# Shaping a nanobody against an AraC/XylS-type protein

The target was an HTH araC/xylS-type domain-containing protein from Bacillota, possibly just one domain of it. The binder was a nanobody of 113 residues.

Target sequence: MAQEVLFKYSEKVSQTKNKCYSKTIIFCKNYIYSHLYEDLNREAIAKAVNLNPSYLSVLFKKEVGISMSEYIQQTKINESINLLTFTNTSIHQICSLLNFTDQSYFTKIFRKFTGTTPKDYRERYHL

Starting nanobody: QVQLQESGGGLVQAGGSLRLSCAASGNNFSEYGMGWYRQAPGKEREFVAAIFPTGARFYADSVKGRFTISRDNAKNTVYLQMNSLKPEDTAVYYCASSYRGYWGQGTQVTVSS

Structure prediction before any mutation:
């Protein structure tokens, strides 16, 4: 079920409006990816797409299904997984590079999205 | 499960070029970092290159300037363009994913002098 749904995701997205993001949201997602190591905030993103921050927040959640803040957290956790797997960057450095306020909070969010700690993830999956 | 299938290896003369491909199956290719490692006979596996969804690219010093990693999320494929090949580049090349550290079966690259 999940694998079949994901396999058909790209084809379904091309055929349904609700699965095809608007140009504004596509730009917003790309902006988040390209600025992930910087201080991201809602106001900077809204300015980059020339929209009111409150309107962008509503539009983003409507189209993406989660808040922009949660999407940024998820995207940062995915990037930390890449760093844990392919590099020897310390957990402290990863936390700092991705602008988490402290390592305790980073670990909490990492566990929320992955079910384990950054240290245990690296020990098990580092290449 | 993620499955990675490398292709594009072969025999090439020193100074030549090859392009390796890695087709990925499974969930969320666009969310994971992808990379290449290599292992020559009797040597330890070594990092070659990686590309993250953010566009960040990383290269081993020994291949910097000669190899280029890229990805095509629409095709769930990562590429390694290898130029100015040297006999020292001879190895089995493995595609790898940050998703639970999966990697493929490998493709042989042989560079003759």
């Amino acid at each position: 079920m999940a694998q079949e749904v994901l396999f058909k995701y790209s084809e379904k997205v091309s055929q349904t409006k609700n699965k095809c993001y608007s140009k504004t949201i596509i730009f917003c997602k790309n902006y988040i990816y390209s600025h992930l190591y910087e201080d991201l905030n809602r106001e900077a993103i809204a300015k980059a797409v020339n929209l009111n921050p409150s309107y962008l927040s509503v539009l983003f959640k409507k189209e993406v299904g989660i808040s922009m803040s949660e999407y940024i957290q998820q995207t940062k956790i995915n990037e930390s997984i890449n760093l844990l797997t392919f590099t020897n960057t310390s957990i402290h450095q990863i936390c700092s590079l991705l602008n988490f306020t402290d390592q305790s909070y980073f670990t909490k969010i990492f566990r929320k999205f992955t079910g384990t700690t950054p240290k245990d993830y690296r020990e098990r999956y580092h290449l | 499960q993620v499955q990675l299938q490398e292709s594009g290896g072969g025999l090439v003369q020193a100074g030549g070029s090859l392009r390796l491909s890695c087709a990925a199956s499974g969930n969320n290719f666009s969310e994971y970092g992808m990379g290449w490692y290599r292992q020559a006979p009797g040597k330890e596996r070594e990092f070659v290159a990686a590309i993250f969804p953010t566009g960040a690219r990383f290269y081993a010093d020994s291949v910097k300037g000669r190899f280029t990693i890229s990805r095509d999320n629409a095709k769930n494929t990562v590429y390694l363009q290898m130029n100015s090949l040297k006999p020292e580049d001879t190895a089995v090349y493995y595609c790898a994913s940050s998703y639970r550290g999966y990697w493929g079966q490998g493709t042989q690259v042989t560079v003759s002098s």

Numbering runs sequentially along each chain and follows no antibody scheme. The site combined the target's helical residues Y33, E79, N82, L83, T85, F86, L97 and Y125 with its loop residues L36, Y37, T87, N88 and L127. The starting nanobody engaged the target through all three CDR loops and its own framework residue Y37.

All structures and binding outcomes here are computational predictions, not experimental measurements.

## 1. N28->Y and F52->R

Should N28->Y and F52->R be adopted, the prediction was that the target would be held far more weakly. Binder N28, in CDR1, had no lasting contact, whereas F52, in CDR2, lay against target E79, N82, L83 and F86. The variant could not be placed reliably on the target. Replacing a well-surrounded aromatic ring with a charged side chain was the likelier cause, although the two mutations were not separated. The starting design remained the running best.

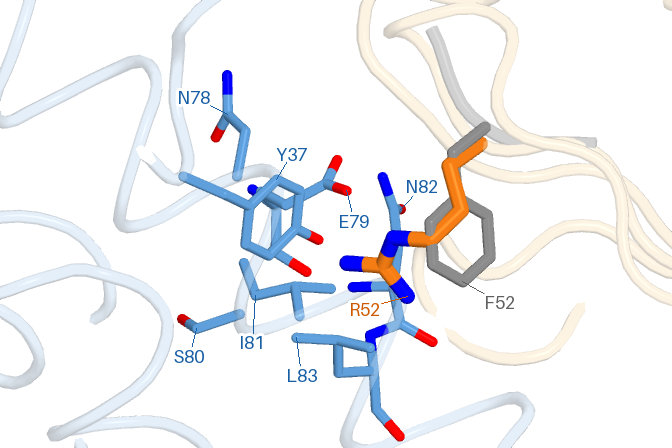
F52->R overlaid on the earlier pose near target E79, N82 and L83, with the old side chain gray, the new one orange and target residues blue. Each close-up shows one of several predicted models, with close polar atoms joined by dashes; only those that persist from model to model count as bonds in the text.

## 2. F52->K

F52->K appeared highly detrimental to predicted binding. Lysine replaced the ring that had touched target E79, N82, L83 and F86, and no dependable pose emerged. This time the position was tested alone. A nearby glutamate can make a positive charge look attractive, but any pairing with target E79 apparently could not replace the ring's broad nonpolar surface. F52 stayed.

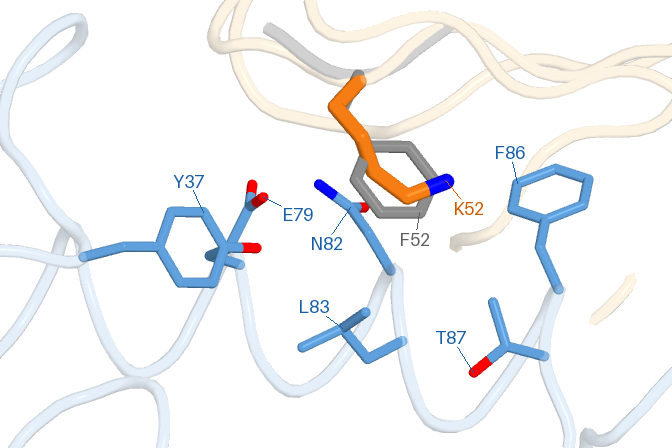
F52->K overlaid on the earlier pose, among target E79, N82, L83 and F86.

## 3. T54->N

T54->N, set against the running best, gave weaker predicted binding. The CDR2 threonine had touched target L36 and E79 and made a hydrogen bond to E79. Asparagine only rested against target Y33. Both side chains are polar, but the amide probably could not reproduce the geometry of the hydroxyl's bond to the carboxylate. The mutation was dropped.

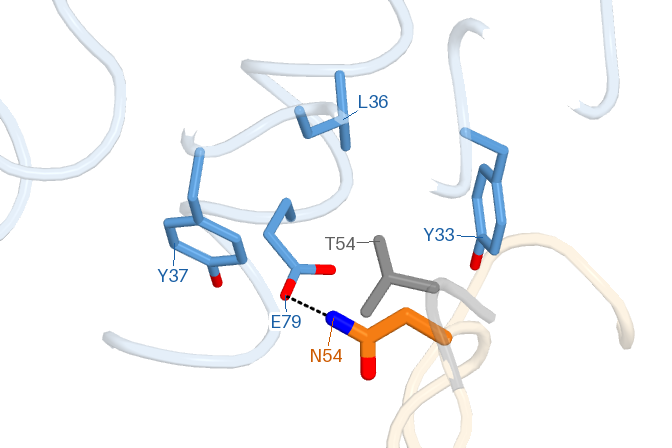
T54->N beside target Y33, L36 and E79.

## 4. G101->R

With G101->R adopted, the target was expected to be held more tightly. The CDR3 glycine had only grazed target Y125 and L127, while arginine settled against both. Its long side chain plausibly supplied packing surface that glycine lacked. Hydrogen bonds also formed elsewhere, from binder E31 to target S10 and from the backbone of binder S98 to target Q3. This variant became the running best.

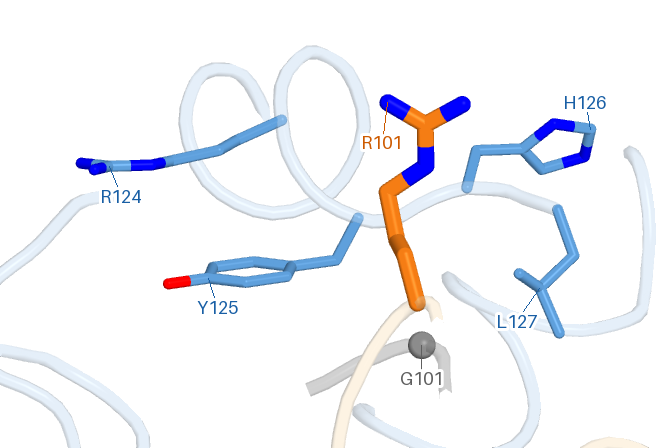
G101->R near target Y125 and L127, with the old binder overlaid on the new pose.

## 5. P53->I and F58->Y

P53->I with F58->Y appeared very harmful to modelled binding. In CDR2, isoleucine kept proline's contact with target Y33, but tyrosine lost phenylalanine's contact with target T87. The hydrogen bonds to target S10 and Q3 also disappeared. Removing proline may have loosened the loop, or the added hydroxyl may have fitted poorly. Neither mutation was kept.

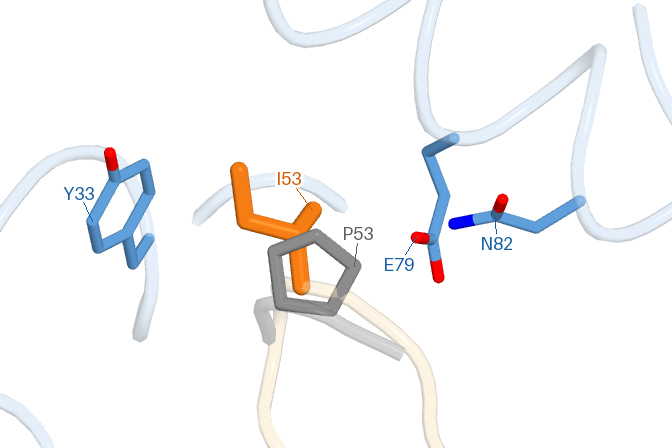
P53->I near target Y33, E79 and N82, with the old binder overlaid on the new pose.

## 6. P53->I and T54->H

P53->I and T54->H versus the running best came out far weaker in the prediction. Binder P53 had touched target Y33, and T54 had touched target Y33, L36 and E79, hydrogen bonding to the last. The variant had no trustworthy pose. Histidine may have been too bulky for the threonine's place, though P53->I had now featured in two large losses. Both were discarded.

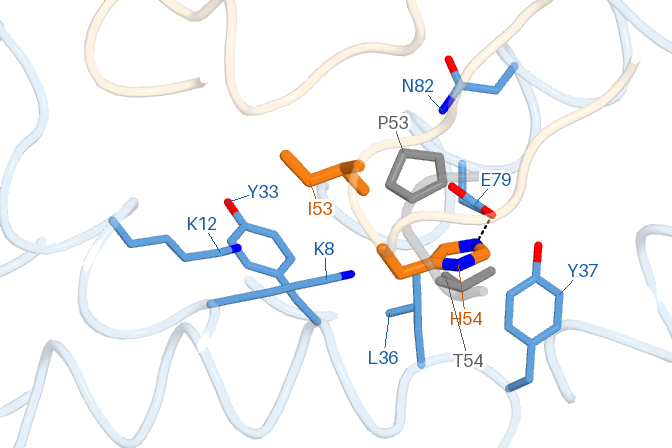
T54->H and P53->I with target Y33, L36, E79 and N82.

## 7. S98->V and R101->G

Should S98->V and R101->G be adopted, the target was predicted to be held about as tightly. Valine gave up the hydrogen bonds to target Q3 and N82 but lay against N82, T85 and F86. Glycine lost the contacts with target Y125 and L127. Meanwhile, binder N28 bonded to target S14, and binder Y99 met target L6. These gains may have offset the removal of a previously helpful arginine. The running best kept S98 and R101.

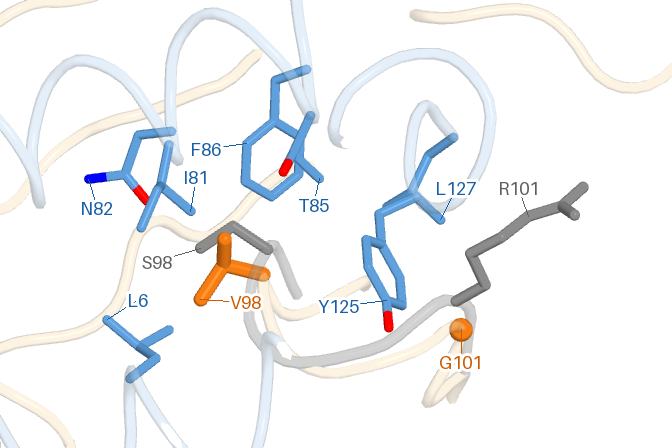
S98->V and R101->G with target N82, T85, F86, Y125 and L127.

## 8. Y99->T

Y99->T appeared inconsequential for predicted binding. The CDR3 tyrosine had leaned on target Q3, and threonine found no stable partner. The hydrogen bonds to target S10 and Q3 went too, as did the contact between binder R101 and target L127. That so much could vanish at little cost suggested that these contacts contributed little. Y99 was retained.

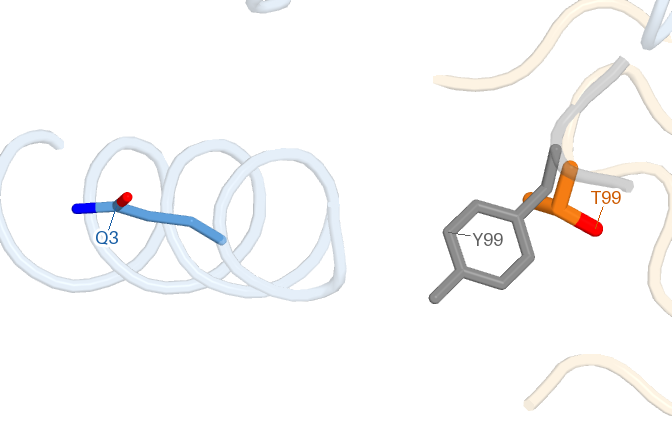
Y99->T beside target Q3.

## 9. G33->A and A56->G

G33->A and A56->G, compared with the running best, gave stronger computed binding. In CDR1, glycine's backbone hydrogen bond to target N82 gave way to alanine's packing against N82 and F86. In CDR2, position 56 lost only a faint contact with target E79.

The framework also engaged further: binder Y37 bonded to the backbone of target F86, and binder F47 met target F86 and T87. In exchange, binder P53 eased away from target Y33, and binder S98 lost its bond to target N82 and its contact with T85. A closer fit around F86 was a reasonable explanation, but neither mutation was tested alone. Both were carried forward.

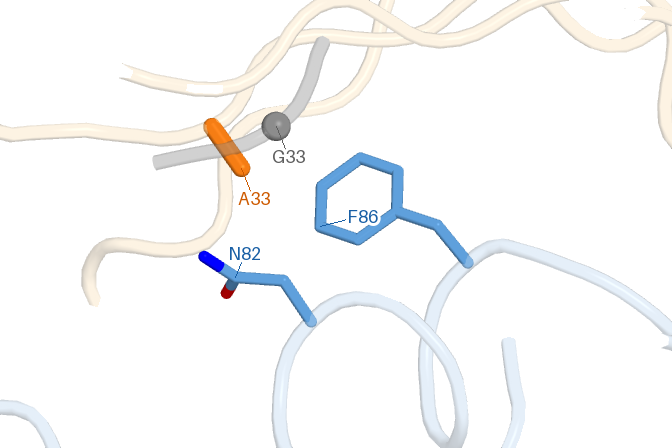
G33->A beside target N82 and F86.

## 10. Y32->R and P53->N

With Y32->R and P53->N in place, the expected hold on the target was about the same. Binder position 32 had no persistent contact before or after. Proline had only brushed target Y33 and N82, and asparagine made a hydrogen bond to target N78. An exposed hydrogen bond often gains little because it replaces bonds to water, which may have applied here. Proline was evidently replaceable in this setting, but the running best was unchanged.

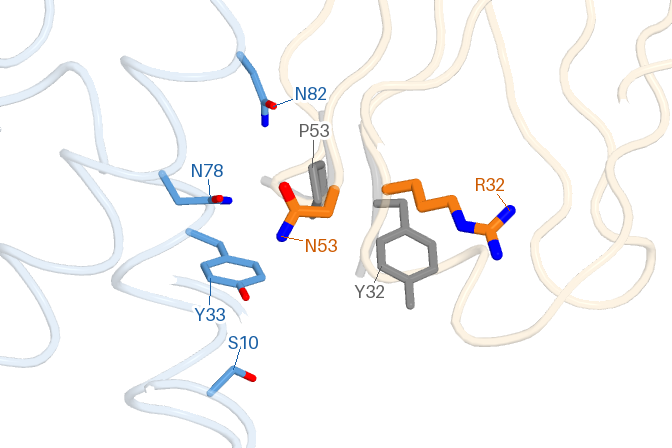
P53->N and Y32->R with target S10, Y33, N78 and N82.

## 11. S98->D

S98->D appeared to make little difference to modelled binding. Aspartate rested against target F86 as serine had, and binder E31 picked up a contact with target K12. The position seemed to tolerate a negative charge without offering it a specific partner. The variant was not adopted.

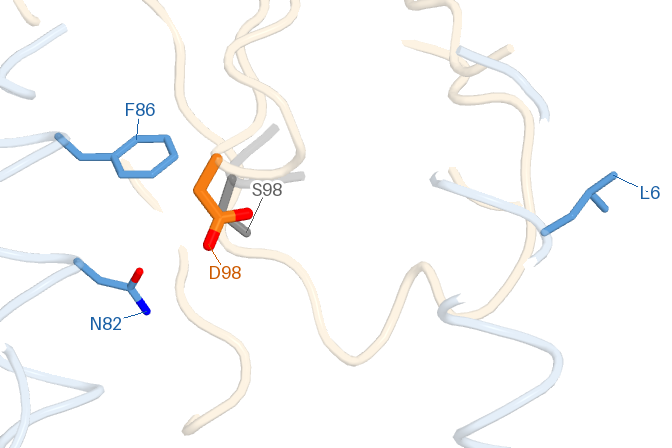
S98->D near target L6, N82 and F86.

## 12. Y32->N and F52->V

Y32->N and F52->V versus the running best yielded far weaker predicted binding. Binder Y32 had no regular partner, while F52 had spanned target E79, N82, L83 and F86. No convincing pose remained. Since position 32 had already tolerated a substitution, suspicion fell on valine, which is nonpolar but probably too short to cover the same surface. Both mutations were dropped.

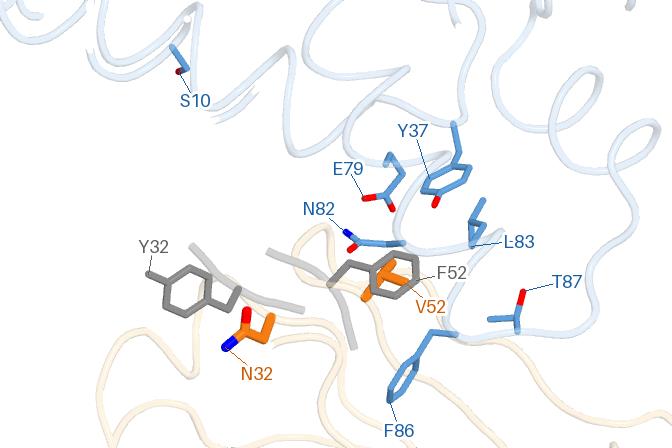
F52->V and Y32->N with target E79, N82, L83 and F86.

## 13. T54->S and Y99->R

Should T54->S and Y99->R be adopted, the target was expected to be held about equally well. Serine lost threonine's packing against target Y33 and E79 but kept the hydrogen bond to E79, and binder P53 regained its contact with target Y33. Arginine only skimmed target F7, where tyrosine had rested. Taken with the earlier asparagine result, this suggested that the hydroxyl was the useful part of T54. The running best stood.

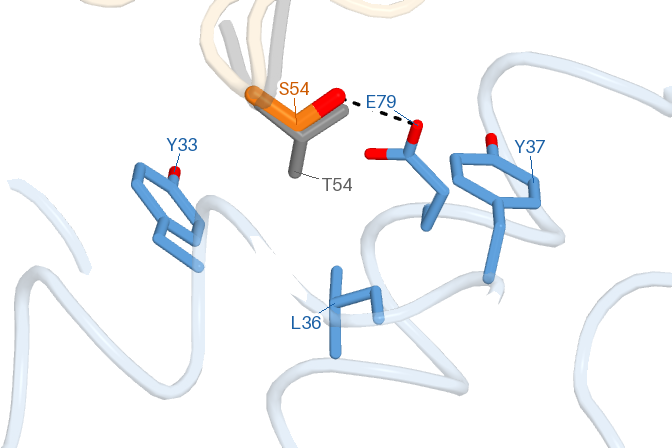
T54->S beside target Y33, L36 and E79.

## 14. A50->Q and S98->A

A50->Q with S98->A appeared severely detrimental to computed binding. Both original residues had touched target F86, and the variant could not be positioned with confidence. Position 98 had accepted valine and aspartate, so the more plausible problem was glutamine crowding the space that A50 occupied against F86. Neither mutation went forward.

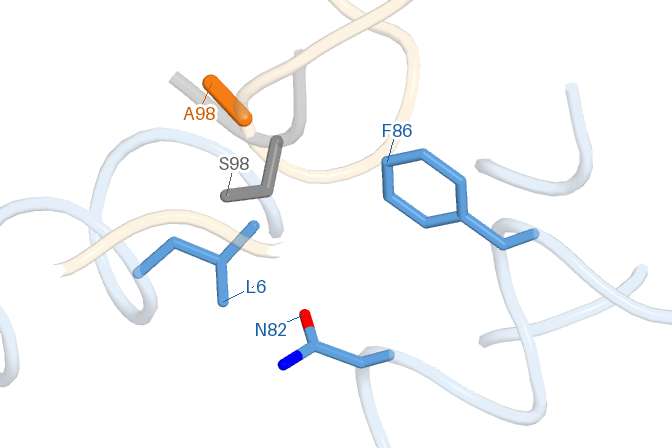
S98->A overlaid on the earlier pose near target L6, N82 and F86.

## 15. S98->D and Y99->R

S98->D and Y99->R, set against the running best, gave stronger predicted binding. Aspartate preserved the contact with target F86, while arginine lost tyrosine's contact with target F7 and gained no steady replacement. The contacts did not explain the improvement. Each mutation had appeared earlier in a variant that changed little, so their effect seemed to depend on context. The pair joined the running best.

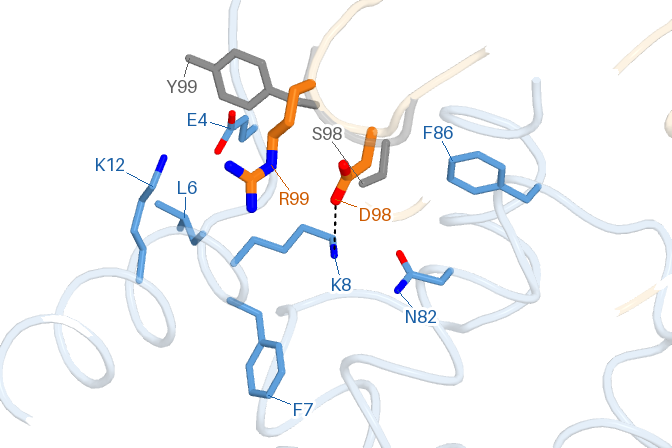
S98->D and Y99->R with target E4, F7, N82 and F86.

## 16. F58->Y and R99->M

With F58->Y and R99->M adopted, the modelled hold on the target was far weaker. Binder F58 had nestled against target Y37, L83 and T87. Tyrosine kept the latter two contacts and hydrogen bonded to target Y37 instead. Position 99 had no lasting contact either way.

The contacts offered no clear reason for so large a loss. Both variants containing Y58 fared badly, hinting that its hydroxyl was unwelcome, but each carried a second mutation. F58 and R99 stayed.

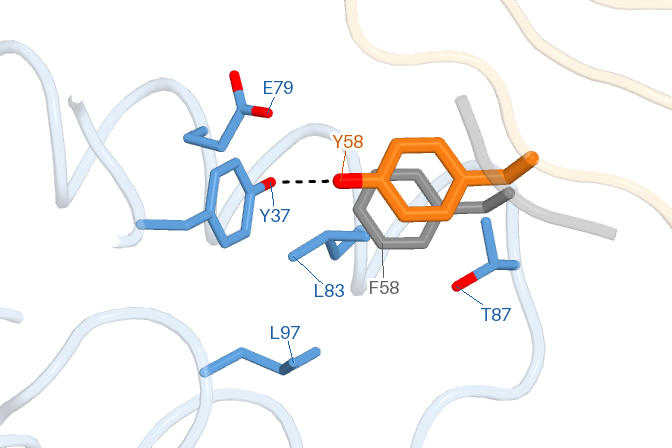
F58->Y among target Y37, L83 and T87.

## 17. F52->A and T54->I

F52->A with T54->I appeared very damaging to predicted binding. Alanine removed the ring that had covered target E79, N82, L83 and F86, and isoleucine removed the hydroxyl that had bonded to E79. No reliable pose was found. Earlier variants suggested that both losses could matter, and both mutations were rejected.

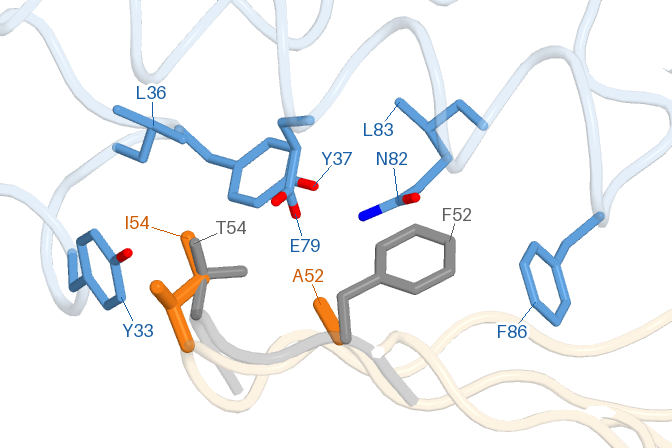
F52->A and T54->I overlaid on the earlier pose near target Y33, E79, L83 and F86.

## 18. A33->D

A33->D versus the running best was far weaker in the prediction. Alanine had fitted against target N82 and F86. Aspartate scarcely reached N82, and the nanobody took a different pose. A spot that accommodated glycine or alanine probably had neither the room nor the access to water that a carboxylate needs. A33 was kept.

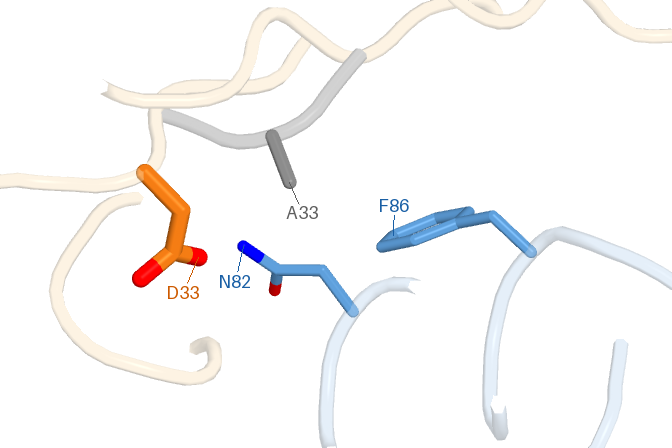
A33->D beside target N82 and F86.

## The final design and what the target wants

The best design overall was variant 15, which carried G33->A, A56->G, S98->D, Y99->R and G101->R. It was predicted to bind far better than the start, and its interface was modelled with confidence.

Final nanobody: QVQLQESGGGLVQAGGSLRLSCAASGNNFSEYAMGWYRQAPGKEREFVAAIFPTGGRFYADSVKGRFTISRDNAKNTVYLQMNSLKPEDTAVYYCASDRRRYWGQGTQVTVSS

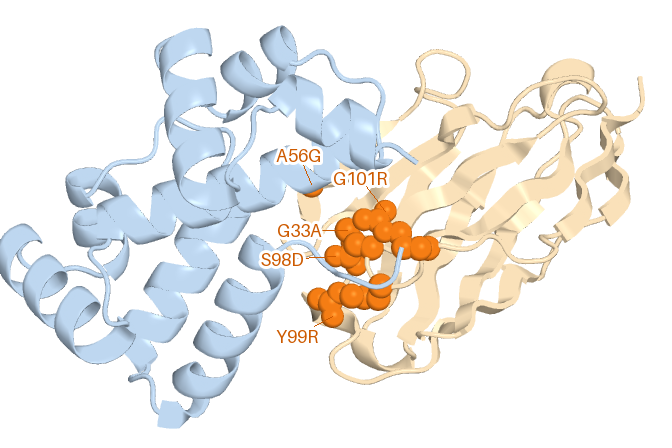
The whole final complex, with the target pale blue, the binder pale orange and side chains that differ from the start as orange spheres.

The predictions favored a binder that enclosed target F86, using binder A33, Y37, F47, A50, F52 and D98. Phenylalanine at 52 was the most consistent preference, since every variant that replaced it lost a reliable pose. Small side chains suited 33 and probably 50. Next to this patch, the predictions favored a small hydroxyl-bearing residue at 54 to bond with target E79 and, less certainly, phenylalanine at 58 against target Y37, L83 and T87. Binder framework residues Y37 and W103 covered target L127.

CDR3 was more forgiving. Arginine at 101 helped when introduced, though it was not among the final contacts, and D98 and R99 helped as a pair. The predictions argued against charged or small residues at 52, aspartate at 33 and loss of the hydroxyl at 54. On the weaker evidence of paired mutations, they also discouraged glutamine at 50, isoleucine at 53 and tyrosine at 58.